Designing a minibinder for a bacterial four-helix bundle

A patch of oily side chains bordered by charged ones poses a double problem. A binder has to cover the nonpolar surface closely, yet any polar group it cuts off from water needs a new partner. That is the chemistry of this site on a bacterial four-helix bundle protein.

The target sequence, possibly one domain of the protein: MKDFRDLVVWQKSHAFTMEVYRATSRFPDTERYGLTSQLRRSAASIPANIAEGCGRGSDPDLRRFLQMAMGSASESEYHILLAEDLEYIKSDKAERLASGVQEIKRMLATFIAKLAPTNPPKPRA

The starting design, a helical minibinder of 91 residues: SGEAEEAARVFYGNIKDHIIPLIQIQIHLAKSEEELRAAEAALEEAKRALEGGTVEEAIEALRKSAPGSPEVERDIAEVRRRIEEFRRRHQ

In silico complex, binder last:
Amino acid sequence: MKDFRDLVVWQKSHAFTMEVYRATSRFPDTERYGLTSQLRRSAASIPANIAEGCGRGSDPDLRRFLQMAMGSASESEYHILLAEDLEYIKSDKAERLASGVQEIKRMLATFIAKLAPTNPPKPRA
Amino acid sequence: SGEAEEAARVFYGNIKDHIIPLIQIQIHLAKSEEELRAAEAALEEAKRALEGGTVEEAIEALRKSAPGSPEVERDIAEVRRRIEEFRRRHQ
């Protein structure tokens, strides 16, 4: 297994996080500890959870961390919608961000599905 | 037409982009040096198909990533079903 940096899903989630930091840099100062912080946290949690899952020693642990990454991706999707509705980001930018996170969610879903329990039954002592 | 050709280009590009992660998963799942070599070789074949080859070449690379795997054959069947649906909509 190569390190997490070789995974396309990690690469796209890291790039998405960078886009979120750029998009939120001009949010109102009143959001500094609100939406700005929340969206940045949820976005950064996607690649962080992927990386942590790759550092674990078992497929069930990897699957669990990929599911947490999926949750963070869904949270980011909501925060992008809210940012657009509050007019903090323009519709074209919001659409691009949403499309990016939706692509990441599709990749996570595929990975998670492949880690579903299909292993042989464990031997009994 | 030009629009139909562009739609096909985008569609087949997306198919090839989804095949790469499937092969990376087989690399992760490999339990032996032989399985690992097969999956890694398949990844290189798929990358070449992405750069200028065909979707059929990418599908064959996916099959080679885990020969005999029922899960991979199901992935291939799903990819082929999506291709057939696309063709029907654009015929």

Nothing here is measured in a lab, and every structure and effect comes from a computer prediction. Each trial makes one or more swaps in the parent, meaning the best binder so far. The starting design cannot be placed reliably on the target, so what its residues touch is unknown.

Trial 1. What does H18F+I25F+E57D+E71Y do, with two phenylalanines in helix 1, a shorter acid in helix 3 and a tyrosine in helix 4?

Prediction: The variant is expected to be a weaker binder. Aromatic rings can bury plenty of surface, but these come with no dependable docking, and the parent stays.

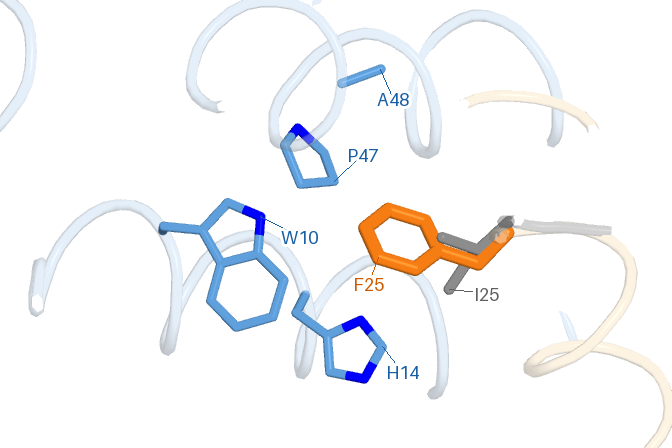
I25F near target Trp10, His14, Pro47 and Ala48, with the parent laid onto the new pose, the old side chain gray, the new one orange and target residues blue. Throughout, dashed lines are the polar contacts of just the one model drawn; the description keeps to bonds found in a majority of the models.

Trial 2. How does I20N+Q24Y+H28W+E40Q fare, giving helix 1 a small amide and two large rings while removing a charge from helix 2?

Prediction: It is predicted to bind worse. Its placement is uncertain, and no single swap can be blamed.

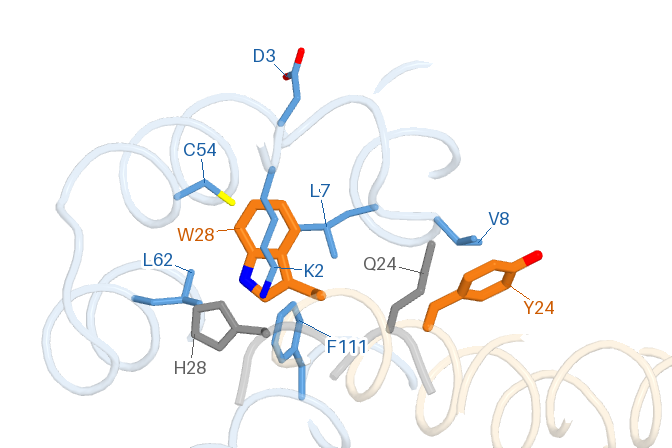
H28W and Q24Y with target residues including Leu7, Val8, Leu62 and Phe111.

Trial 3. What happens when E40G alone removes an acidic side chain from helix 2?

Prediction: The swap is expected to reduce affinity. Glycine tends to loosen helices, which may matter here, though there are no trustworthy contacts to consult.

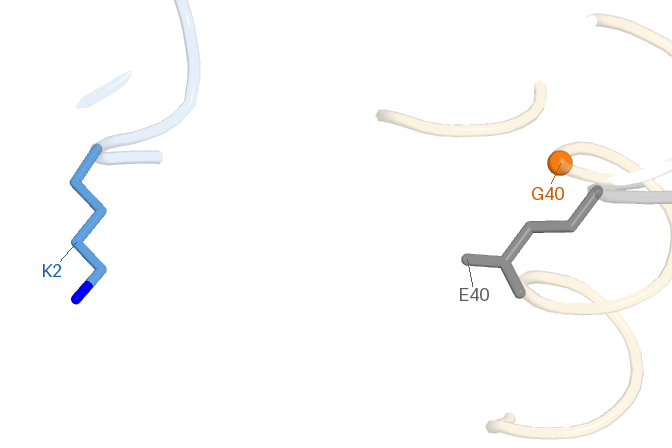
E40G with target Lys2.

Trial 4. What if L22Q replaces a leucine in helix 1 with polar glutamine?

Prediction: This is a predicted loss. Giving up nonpolar surface could hurt packing within the binder or against the target, but the uncertain structure cannot say.

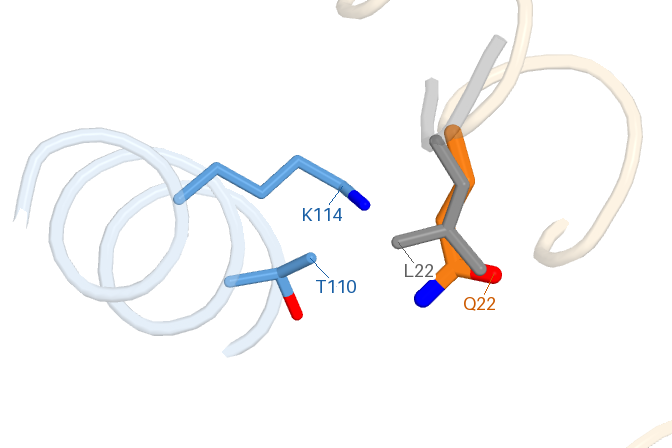
L22Q with target Thr110 and Lys114.

Trial 5. What comes of H28Q, which trades a ring late in helix 1 for a flexible amide?

Prediction: Predicted binding is weaker. Both side chains can form hydrogen bonds, so histidine's shape may count, although no reliable pose backs that inference.

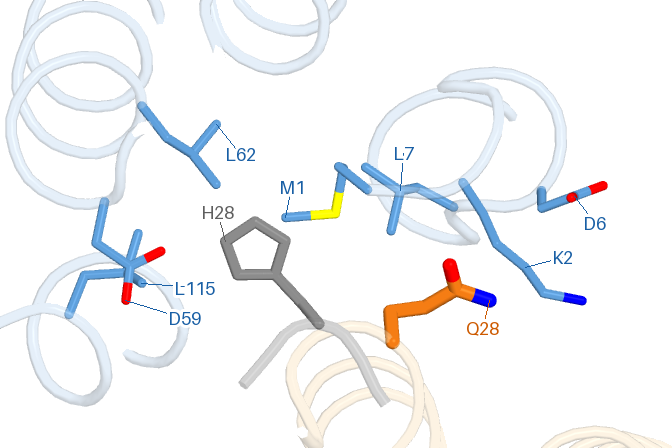
H28Q with target residues including Met1, Asp59 and Leu62.

Trial 6. What about L22S+I25N+H28L+E71Y, which makes two oily positions in helix 1 polar, puts leucine at a third and replaces an acid in helix 4 with a ring?

Prediction: The set is expected to reduce affinity. Lost hydrophobic bulk at binder positions 22 and 25 is one possible cause, but the docking remains unresolved.

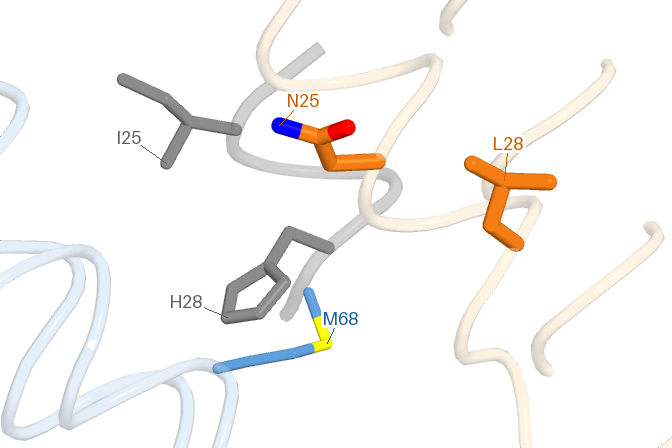
H28L and I25N near target Met68, with the parent laid onto the new pose.

Trial 7. How does the binder respond to L22T+Q24M+E40W+D75W, which alters helix 1 and turns acids in helices 2 and 4 into tryptophans?

Prediction: It is expected to be a weaker binder. The modelled complex is too doubtful to show why.

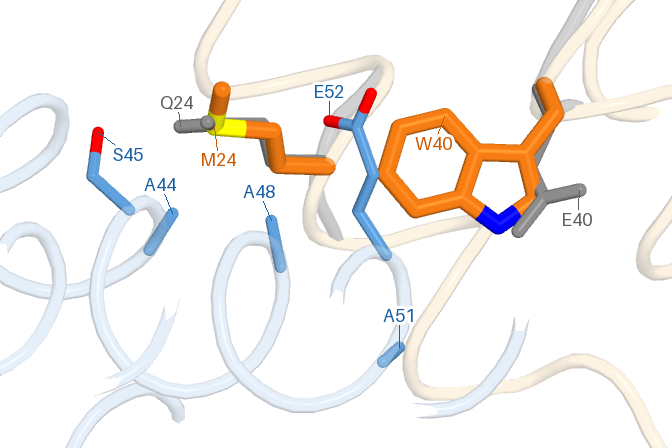
Q24M and E40W near target residues including Ala44, Ala48 and Glu52, with the parent laid onto the new pose.

Trial 8. What does L22E+E40G+E71D do by adding an acid to helix 1, removing one from helix 2 and shortening one in helix 4?

Prediction: The result is a predicted loss, with no settled placement. It agrees with the single swaps at binder positions 22 and 40, without revealing each one's share.

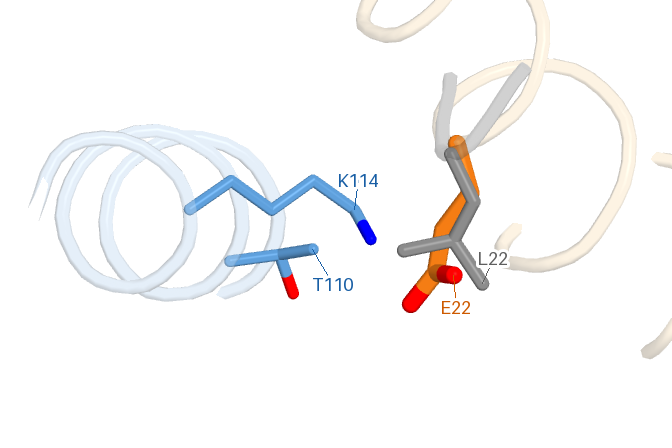
L22E with target Thr110 and Lys114.

Trial 9. What if E71Q neutralizes a glutamate in helix 4 while keeping its size?

Prediction: The variant is predicted to bind worse. So small a change suggests that the negative charge is useful, though this uncertain model cannot establish a partner for it.

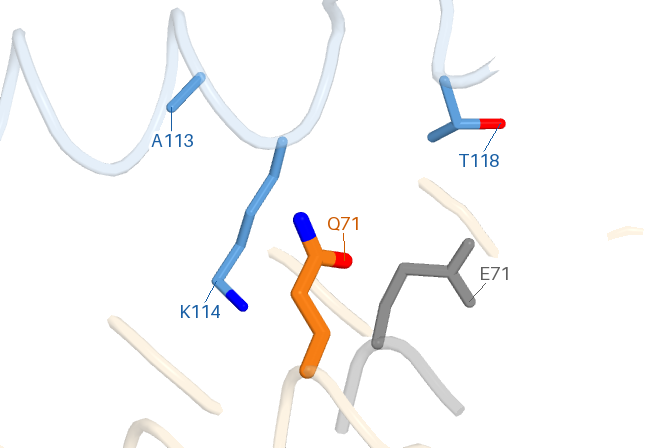
E71Q with target Ala113, Lys114 and Thr118.

Trial 10. How does Q24I+E40A+V72E fare, with nonpolar replacements in helices 1 and 2 and a new acid in helix 4?

Prediction: Predicted binding is weaker. No credible interface emerges to explain it, and the starting design remains the parent.

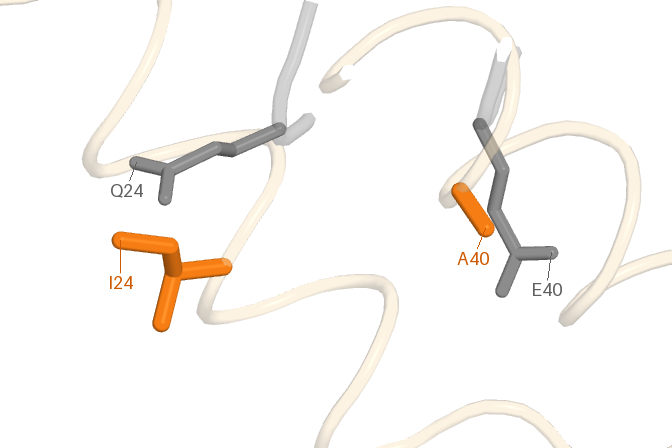
Q24I and E40A, with the parent laid onto the new pose and no target residue close enough to draw.

Trial 11. What follows from H28F+V72F+D75Q, which adds phenylalanines to helices 1 and 4 and removes a charge from helix 4?

Prediction: These swaps are expected to reduce affinity. With the binder's position still in doubt, the added bulk and the lost charge are both possible causes.

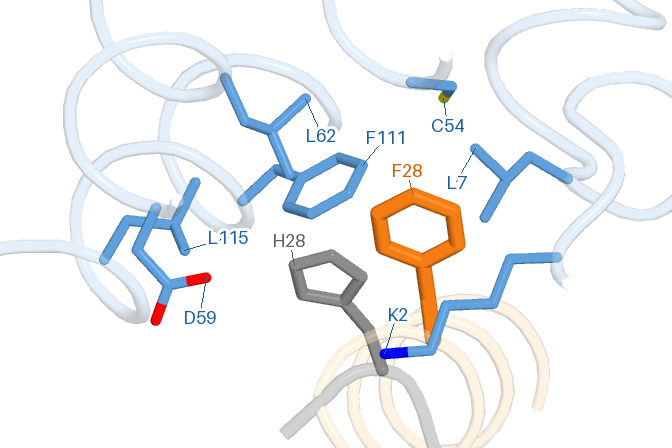
H28F with target residues including Leu7, Asp59, Leu62 and Phe111.

Trial 12. What does H18Y+Q24E+I25M do, placing a phenol ring, an acid and a flexible nonpolar chain along helix 1?

Prediction: This is a large predicted gain, and the variant becomes the parent. The binder now has a well-defined place on the target. Its Tyr18 rests against target Thr110, and its Met25 meets target Phe111, Lys114 and Leu115. Binder Glu24 lies against target Leu7, Val8 and Phe111 and forms a hydrogen bond to the Val8 backbone.

Residues three, four or seven apart share a side of a helix, so binder positions 18 and 25, with 24 alongside, plausibly form one surface that suits the patch. The swaps arrive together, so none can take the credit alone.

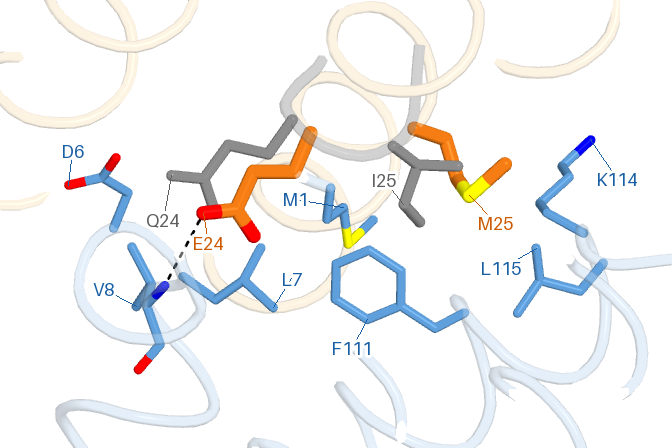
Q24E and I25M with target residues including Leu7, Val8, Phe111 and Lys114.

Trial 13. What happens with Y18S+I20Y+M25L in helix 1? In the parent, Tyr18 touches target Thr110, Ile20 touches target Val8 and Met107, and Met25 touches target Phe111, Lys114 and Leu115.

Prediction: The variant is predicted to bind far worse and no longer docks reliably, so the parent stays. Serine may be too small to replace the ring, tyrosine may crowd the isoleucine's space, or leucine may fit differently from methionine.

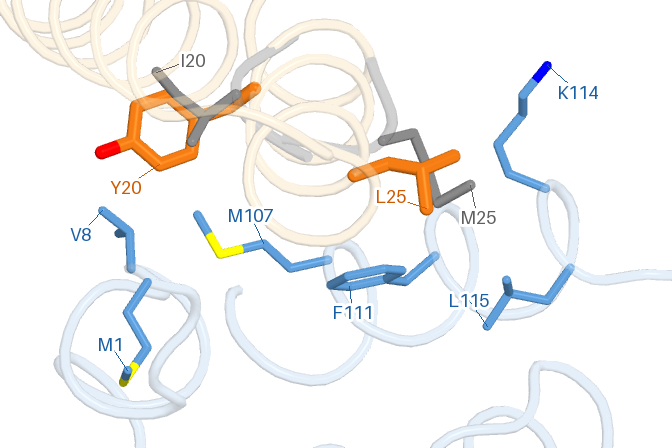
M25L and I20Y with target residues including Val8, Met107 and Phe111.

Trial 14. How does E24N+M25V+E71G fare, shortening three side chains? The parent's Glu24 bonds to the backbone of target Val8, its Met25 lies against target Phe111, Lys114 and Leu115, and its Glu71 reaches from helix 4 to form a salt bridge with that same lysine.

Prediction: This is a large predicted loss, and the swaps are dropped. The defined pose disappears, perhaps because shorter side chains cannot reach their partners. Glycine cannot supply the salt bridge, though its share of the loss is unknown.

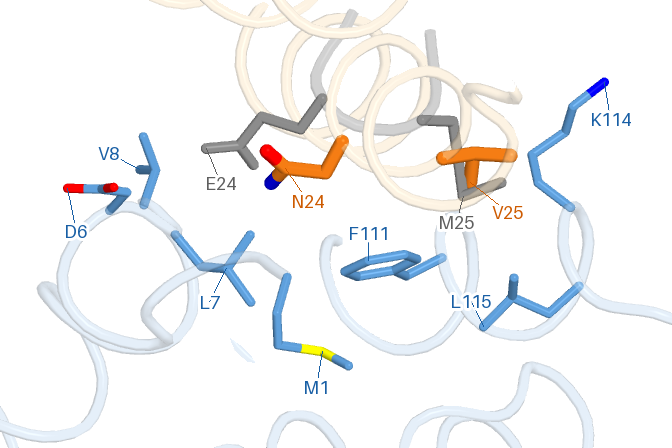
E24N and M25V with target residues including Val8, Phe111 and Lys114.

Trial 15. What if P21L replaces the helix 1 proline that sits against target Met107, Thr110 and Phe111?

Prediction: The swap is expected to enhance affinity and is carried forward. Binder Leu21 touches the same target residues. Leucine offers more nonpolar surface and restores the backbone NH that proline lacks, so closer packing or a more regular helix could explain the result.

Nearby contacts shift too. Binder Asn14 leaves target Arg106 to form a hydrogen bond with target Lys12 and touch target Glu103. Binder Asp17 gains contact with target Val8 and is no longer near the like charge of target Glu103, which may ease repulsion.

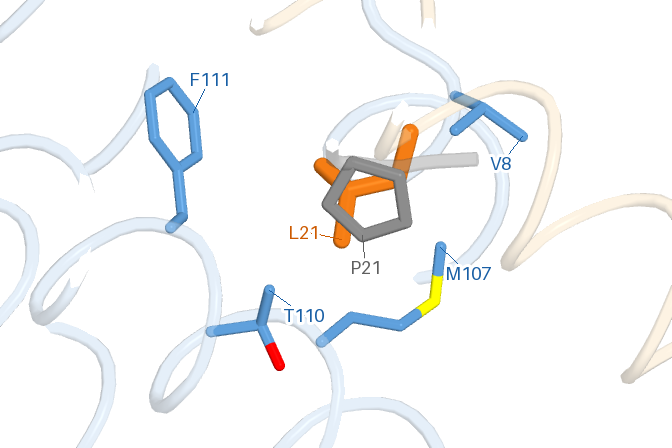
P21L with target Val8, Met107, Thr110 and Phe111.

Trial 16. What does E24Q do by restoring the original amide in helix 1? The parent's Glu24 touches target Leu7 and Val8 and bonds to the Val8 backbone.

Prediction: Predicted binding is about the same, and the parent is kept. Binder Gln24 still touches target Leu7 and forms hydrogen bonds to the backbone of target Asp6 and Val8. An amide can donate as well as accept, but that brings no clear advantage here. The negative charge appears dispensable.

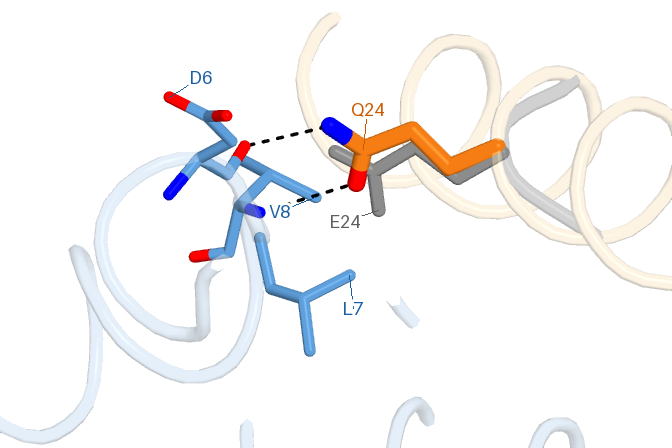
E24Q with target Asp6, Leu7 and Val8.

Trial 17. How does E24Q+M25I+E44K+L50H fare? The parent's Glu24 meets target Leu7 and Val8, and its Met25 meets target Phe111, Lys114 and Leu115. Its Glu44 and Leu50, in helix 2, make no lasting contact with the target.

Prediction: The variant is expected to be a stronger binder and becomes the parent. Its Gln24 again bonds to the backbone of target Asp6 and Val8, while its Ile25 keeps target Phe111 and Lys114 but loses Leu115. Binder Leu21 gains target Val9 and loses Thr110, and binder Leu22 now leans on target Lys114.

Since E24Q alone changes little, the benefit probably involves the other swaps. The stiffer isoleucine might reseat the helix. Binder Lys44 and His50 have no steady target partners but could act through overall charge or the fold. The contacts do not settle the cause.

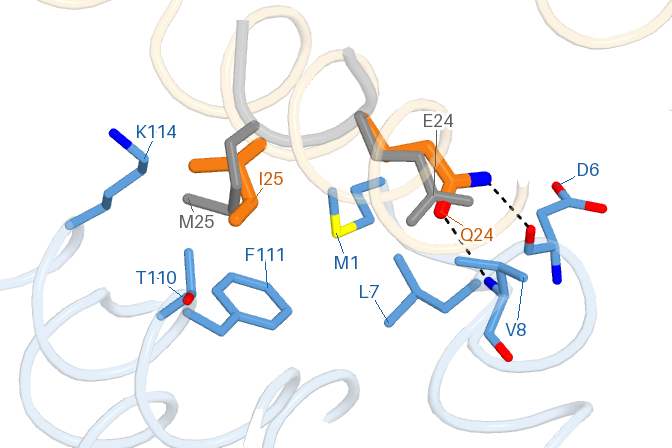
E24Q and M25I with target residues including Asp6, Val8, Phe111 and Lys114.

Trial 18. What comes of H28M in helix 1, where the parent's histidine touches target Met1 and Leu62 and forms a hydrogen bond with target Asp59?

Prediction: Expected affinity is essentially unchanged, so the parent stays. Binder Met28 keeps target Met1 and Leu62 and loses the hydrogen bond, while both it and binder Leu21 pick up target Phe111. The added nonpolar contact may roughly offset the lost polar one.

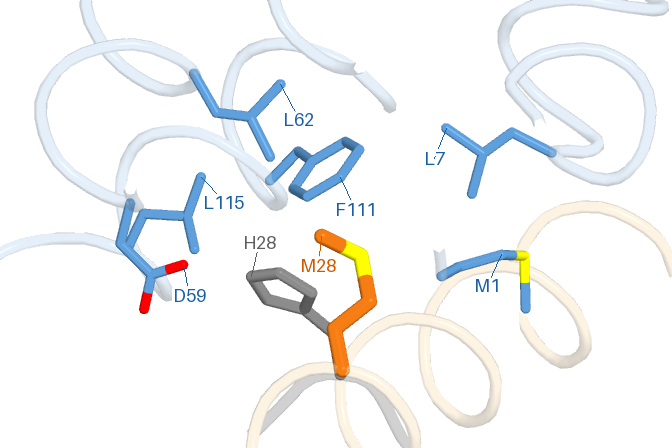
H28M with target residues including Met1, Asp59, Leu62 and Phe111.

The best design overall comes from trial 17: SGEAEEAARVFYGNIKDYIILLIQIQIHLAKSEEELRAAEAALKEAKRAHEGGTVEEAIEALRKSAPGSPEVERDIAEVRRRIEEFRRRHQ

It is predicted to bind far better than the starting design, with a confidently modelled interface, and differs from it by H18Y+P21L+E44K+L50H. Binder positions 24 and 25 are back to their original residues, leaving Tyr18 as the only survivor of trial 12. That hints at its importance, although it is never tested alone.

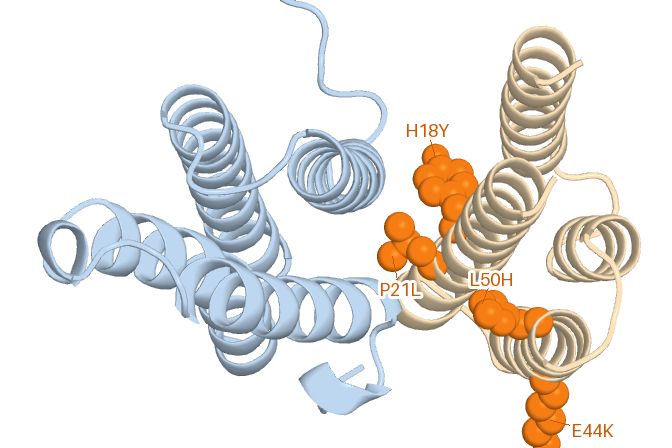
The whole final complex, with the target pale blue, the binder pale orange and side chains that differ from the start as orange spheres.

For this target, the predictions favor a helix with a nonpolar center and polar edges. At the center, binder Ile20 covers target Val8, Leu21 meets target Val9 and Met107, Leu22 meets target Lys114, and Ile25 meets target Phe111 and Lys114. Leucine over proline at position 21 is the one predicted gain traced to a single swap, while position 25 accepts isoleucine or methionine. Binder Tyr18 supplies both kinds of chemistry, lying against target Arg106, Met107 and Thr110 and forming a hydrogen bond to that threonine.

At the edges, the models favor glutamine or glutamate at binder position 24 to reach the target backbone, and histidine or methionine at 28. Binder Asn14 and Asp17 pair with target Lys12. From helix 4, binder Glu71 and Asp75 form salt bridges with target Lys114, and binder Arg82 pairs with target Glu103 despite the nearby positive charge of target Arg106.

The predictions argue against shrinking the binder's contact residues as a group or adding aromatic rings indiscriminately. More tentatively, because those single swaps come without a reliable pose, they disfavor glutamine at binder positions 22, 28 and 71, and glycine at 40.